Ranking minibinder variants against a Pseudomonas DNA-binding protein

The target is a DNA-binding protein from Pseudomonas.

Target sequence: MADLIKGLGGPRTAQQELFYGLEDSAAILGWSVIELKDMASKSNESQSAFFMKICKMLNAEQDKLRVYAAEVKTGTIVRAKPE

Starting binder: NRPGETPEERQRRFEFYLGLFRASSSGFIDFIRRSARTETFSLDKILYFLASNAAFLFELAFIAPGNEAVIEFFEEFLKNVAEAIALALKFPLD

All structures and changes in binding here come from computation, not measurement.

The first step mutates binder Gly66 to Phe, at a loop position that only grazes target Phe50. Incorporating it is predicted to reduce affinity, so the starting design stays the baseline. No reliable bound structure emerges, but the loop may need glycine's backbone freedom.

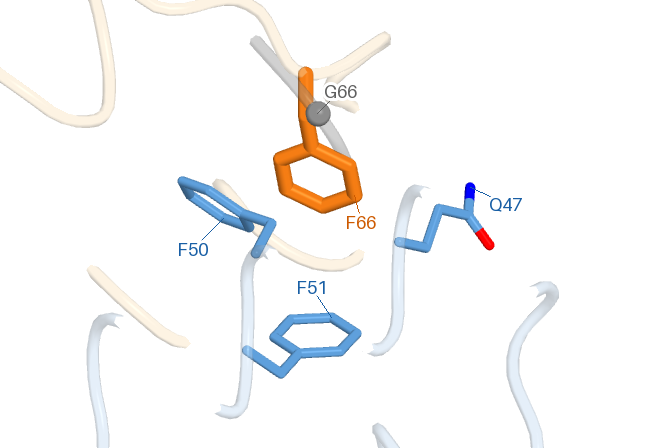
Gly66 to Phe near target Gln47, Phe50 and Phe51, with the old residue gray, the new one orange and the target's residues blue. Here and below, any dashes link polar atoms that lie close in one sampled model; the discussion ignores those that don't recur across predictions.

Next is binder Pro65 to Trp. This loop proline rests against target Gln47, Phe50 and Phe51. The mutation yields a binder expected to grip far less firmly than the baseline. Its placement is uncertain; possibly an indole cannot fit where the compact proline ring sits.

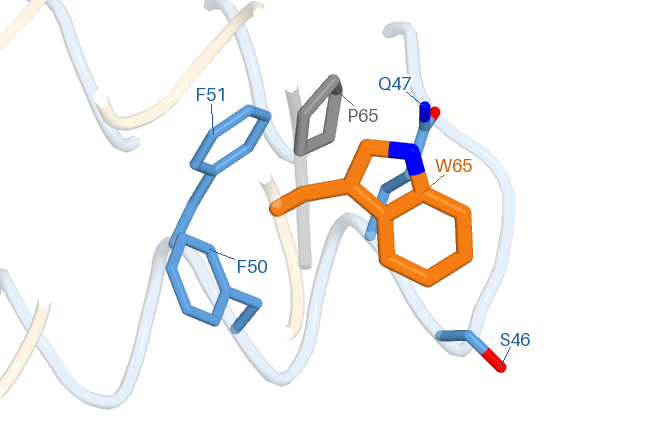
Pro65 to Trp, with target Ser46, Gln47, Phe50 and Phe51.

Binder Pro65 to Leu offers the same patch an aliphatic side chain. This variant's predicted affinity is far lower, again without a dependable pose. Hydrophobicity alone seems no substitute for proline's shape or its restraint on the backbone.

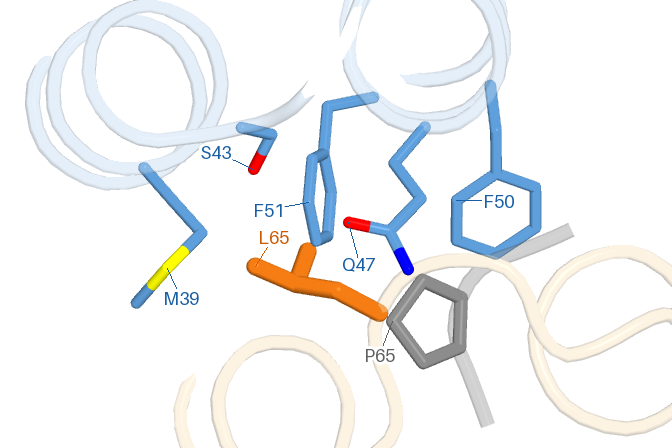
Pro65 to Leu overlaid on the baseline pose, with target Met39, Ser43, Gln47, Phe50 and Phe51.

Binder Glu39 to Asp shortens a loop residue with no lasting target contact. The modelled hold is looser. Asp39 makes no steady contact either, while binder Phe41 picks up target Arg79 and binder Leu93 loses target Glu17. These shifts don't clearly explain the result.

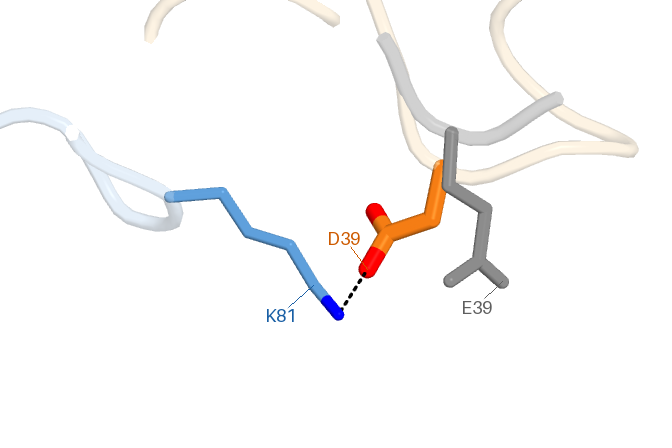
Glu39 to Asp, with target Lys81.

Binder Pro92 to Ala changes a residue that brushes target Arg79 and Lys81. With this mutation, the complex is predicted to be less stable. The new contacts can't be assigned reliably, though losing proline may make the binder's tail floppier.

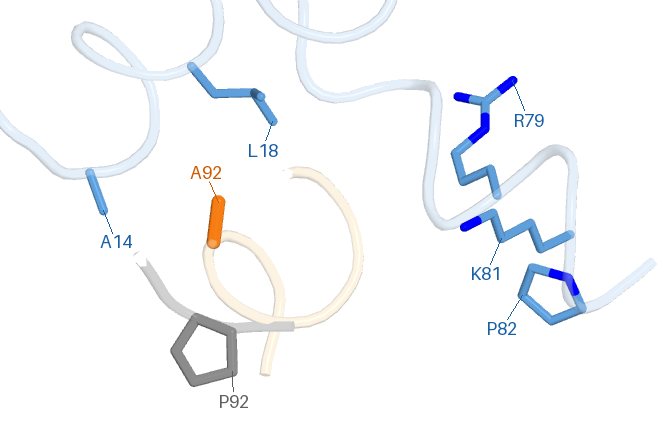
Pro92 to Ala, with target Ala14, Leu18, Arg79, Lys81 and Pro82.

In the binder's third helix, Ile85 to Val trims a side chain lying against target Leu22, Leu65 and Tyr68. Incorporating it boosts predicted affinity greatly, and this becomes the baseline. Val85 keeps target Leu65 and Tyr68 but leaves Leu22. Elsewhere, binder Phe77 gains target Leu29 and binder Leu89 loses target Leu18. The smaller residue may relieve crowding and let the helix settle.

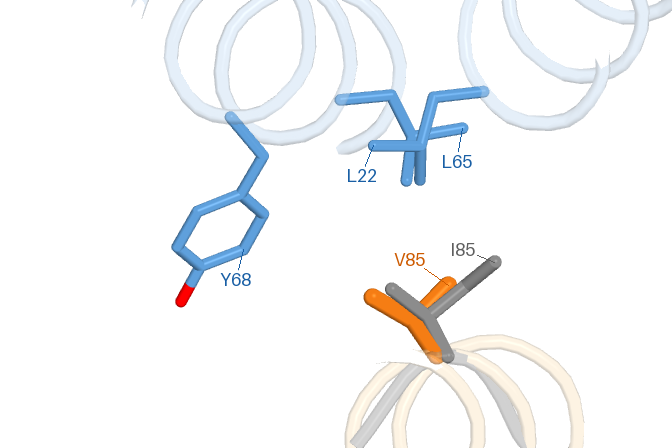
Ile85 to Val, with target Leu22, Leu65 and Tyr68.

On the same helix, binder Leu78 to Thr replaces a residue nestled against target Met57, Leu58 and Glu61. The resulting binder is predicted to grip far less firmly. Thr78 only skims target Leu58 and Glu61, although binder Leu93 gains target Leu18. Threonine is probably too short and polar to fill this spot.

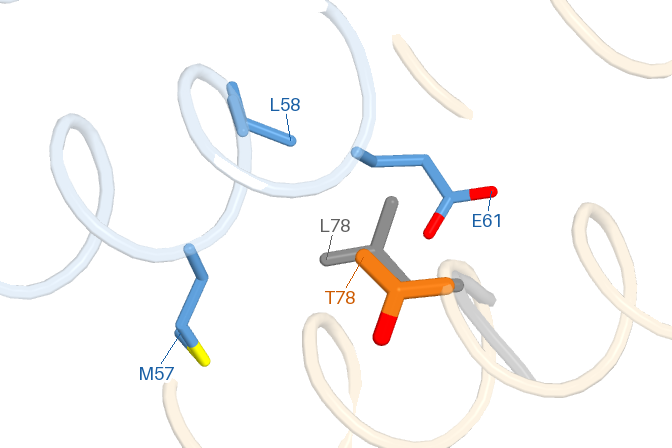
Leu78 to Thr, with target Met57, Leu58 and Glu61.

The next step pairs binder Leu50 to His with Leu78 to Tyr. Leu50, in the second helix, touches target Ser25 and Ile28, while Leu78 covers target Met57, Leu58 and Glu61. Computed affinity is far below the baseline's. Both new residues reach target Leu29, but Tyr78 gives up target Met57, and binder Phe77 and Val81 lose target Leu29 and Glu61, respectively. The polar rings may displace their neighbors, though neither can be blamed alone.

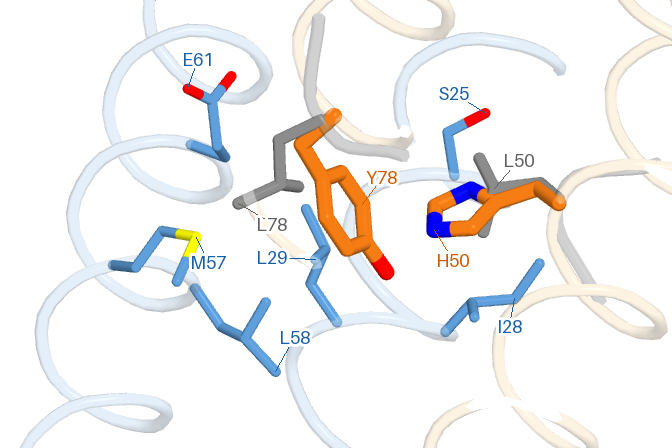
Leu50 to His and Leu78 to Tyr, with target Ser25, Ile28, Leu29, Met57, Leu58 and Glu61.

Binder Pro65 to Tyr and Leu78 to Trp put aromatics against the target's Phe50 and Leu58 patches, respectively. The predicted hold is far looser. There is no trustworthy pose to inspect, but the result fits the earlier sensitivity of both positions.

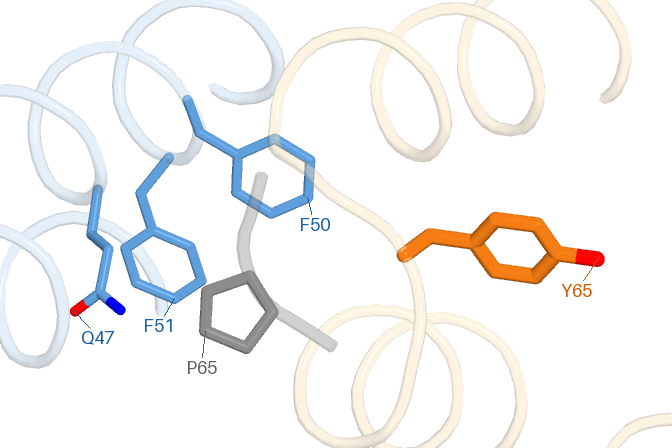
Pro65 to Tyr overlaid on the baseline pose, with target Gln47, Phe50 and Phe51.

Binder Leu50 to Phe comes with Phe91 to Ile. The leucine meets target Ser25 and Ile28, and Phe91, in the tail, meets target Pro82. If the binder acquires both, the complex is expected to be less stable. The new ring at position 50 adds target Leu29, which binder Phe77 loses, and Ile91 has no steady partner. Either crowding or the lost tail contact could be responsible.

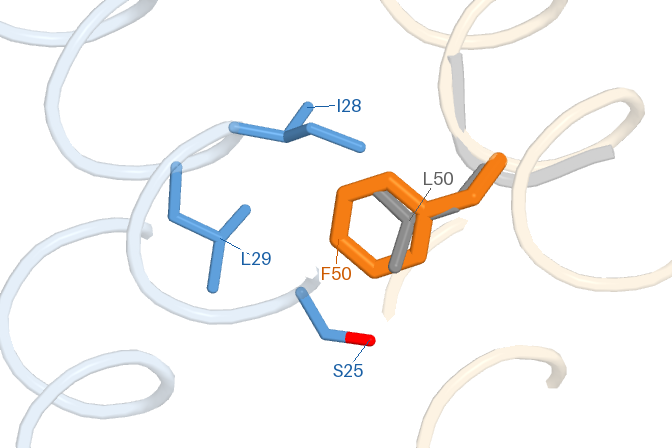
Leu50 to Phe, with target Ser25, Ile28 and Leu29.

Next come binder Arg33 to Asp and Leu50 to Val. Arg33, in the first helix, has no regular target contact, whereas Leu50 spans target Ser25 and Ile28. Incorporating both reduces predicted affinity. Asp33 stays off the interface, Val50 retains only target Ile28, and binder Leu43 trades target Gly21 for Leu18. Valine may lack reach, but the charge reversal could also matter.

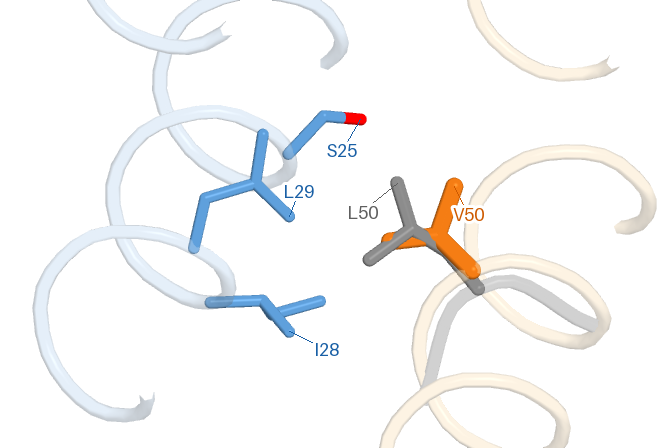
Leu50 to Val, with target Ser25, Ile28 and Leu29.

Binder Val85 to Ser alters the residue facing target Leu65 and Tyr68. It yields a binder modelled to grip more firmly, which becomes the baseline. Ser85 keeps only target Tyr68, so added contacts don't explain the gain. The order of Ser over Val over Ile suggests that space here is tight.

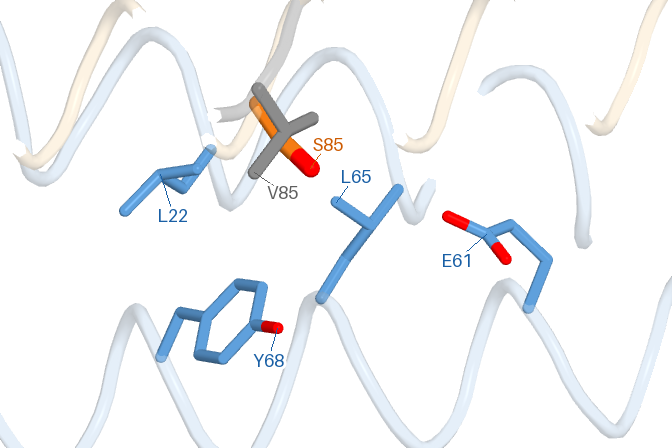
Val85 to Ser, with target Leu22, Glu61, Leu65 and Tyr68.

Binder Ala64 to Phe enlarges a loop residue at the fringe of target Phe50. This variant's predicted affinity is far lower. Phe64 still hardly reaches that ring, so the contacts offer no explanation; the bulk may disturb the loop itself.

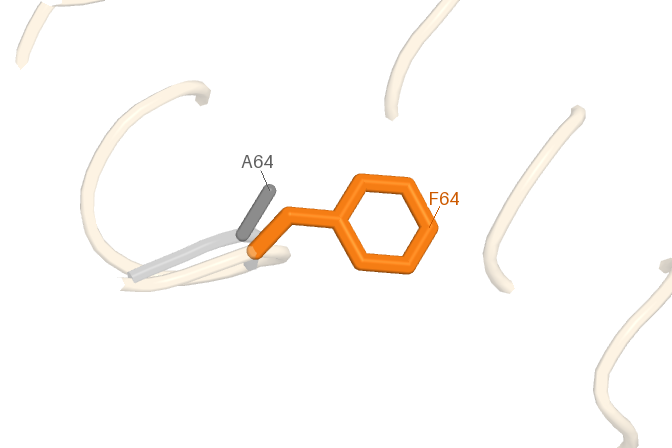
Ala64 to Phe, with no target residue near enough to draw.

Binder Leu47 to Arg and Ala51 to Val both fall in the second helix. Leu47 lies on target Asp24 and Ser25, and Ala51 grazes target Ile28. The predicted hold is about the same, and neither mutation is kept. Arg47 forms a salt bridge with target Asp24, and both new residues contact target Ile28. The cost of desolvating the charges and leaving target Ser25 may offset those gains.

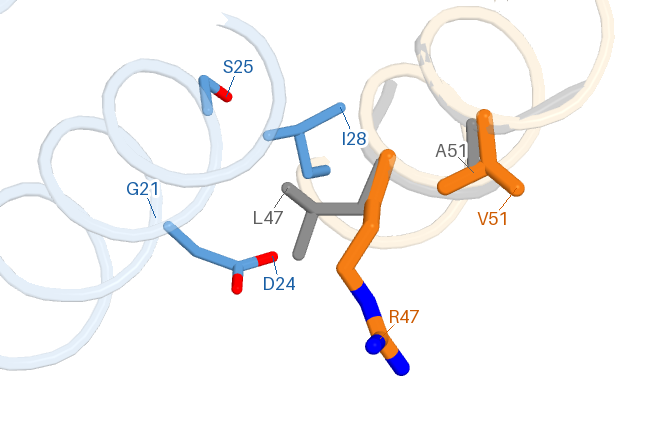
Leu47 to Arg and Ala51 to Val, with target Gly21, Asp24, Ser25 and Ile28.

Binder Pro65 to Asn is combined with Phe74 to Gly. The proline sits on target Gln47, Phe50 and Phe51, and Phe74 on target Ile54 and Leu58. With both mutations, the complex is predicted to be far less stable. No pose is convincing. Besides the loss of proline, glycine removes a hydrophobic ring and may weaken the third helix.

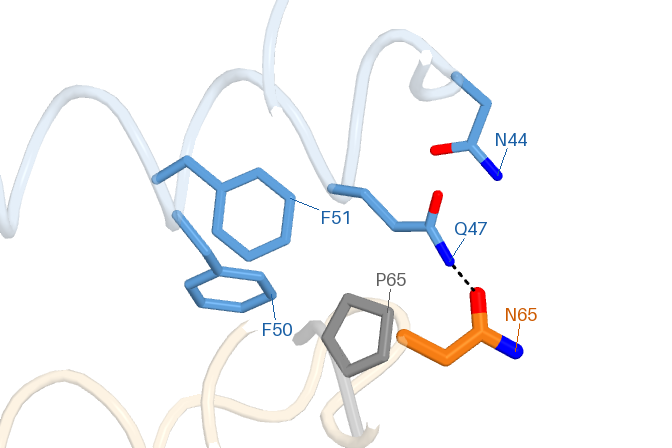
Pro65 to Asn, with target Asn44, Gln47, Phe50 and Phe51.

Binder Gly66 to Ala adds a methyl group where the loop skims target Phe50. Incorporating it sharply reduces computed affinity. Ala66 makes the same marginal contact, while binder Pro65 loses target Phe51. Since both Ala and Phe fare poorly here, the loop probably needs a backbone conformation that suits glycine.

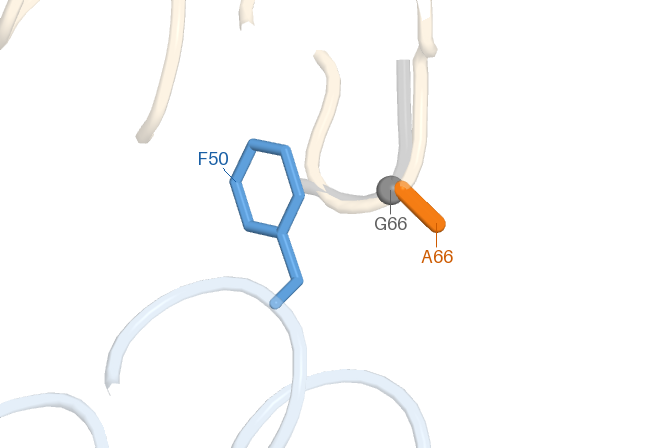
Gly66 to Ala, with target Phe50.

Binder Phe58 to Val and Phe62 to Arg replace aromatics on the second helix. Phe58 touches target Ser32 and Leu36, and Phe62 touches target Leu36, Met39 and Phe51. The pair yields a binder predicted to grip more firmly, and both join the baseline. Val58 lies against target Trp31, Ser32 and Glu35, while Arg62 keeps target Met39 and forms a salt bridge with Glu35. Arginine plausibly supplies both charge pairing and aliphatic packing, but the two mutations' contributions can't be separated.

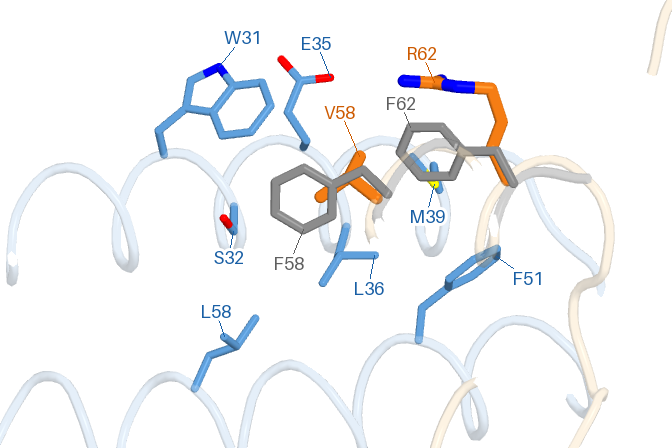
Phe58 to Val and Phe62 to Arg, with target Trp31, Ser32, Glu35, Leu36, Met39 and Phe51.

Binder Lys90 to Ile and Leu93 to Asp lie near the C-terminus. Lys90 brushes target Arg79, and Leu93 covers target Ala14, Glu17 and Leu18. Predicted affinity is similar, so the baseline stands. Both new residues only graze target Arg79, with Ile90 also near Ala80. A backbone hydrogen bond gained between binder Phe91 and target Arg79 may compensate for the lost leucine packing.

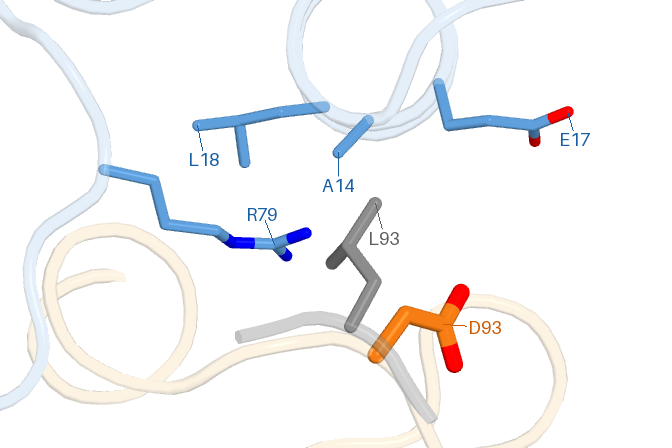
Leu93 to Asp, with target Ala14, Glu17, Leu18 and Arg79.

The best design overall carries Phe58 to Val, Phe62 to Arg and Ile85 to Ser. It is predicted to bind far better than the start, with a confidently modelled interface.

Final binder: NRPGETPEERQRRFEFYLGLFRASSSGFIDFIRRSARTETFSLDKILYFLASNAAFLVELARIAPGNEAVIEFFEEFLKNVAEASALALKFPLD

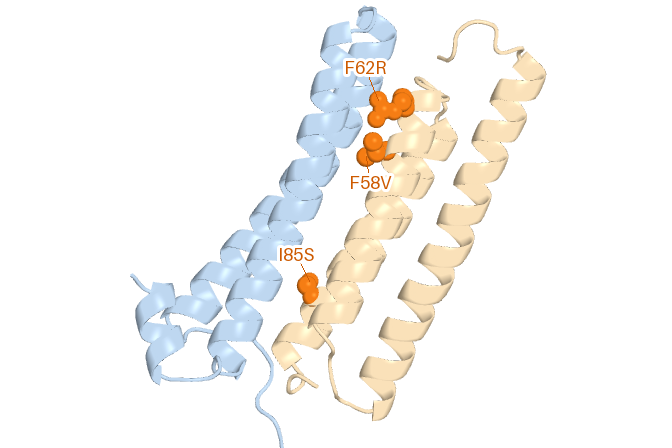
The final complex, with the target pale blue, the binder pale orange and side chains that differ from the start as orange spheres.

The predictions favor a largely hydrophobic face built from the binder's second and third helices. Binder Leu43, Leu47 and Leu50 follow the target from Glu17 to Ile28, while binder Ile71, Phe74 and Leu78 follow it from Phe50 to Glu61. Leucine is preferred at binder position 78 and apparently at 50, though that one changes only in pairs. A small residue suits position 85, opposite target Tyr68, and Val58 with Arg62 suits the surface around target Glu35.

They also favor leaving binder Ala64, Pro65 and Gly66 intact beside target Phe50. Binder positions 47, 51, 90 and 93 look more forgiving, at least in the pairs tried. The changes to avoid are added bulk in that loop, loss of its proline or glycine, and a short polar residue or, less certainly, a large aromatic at position 78.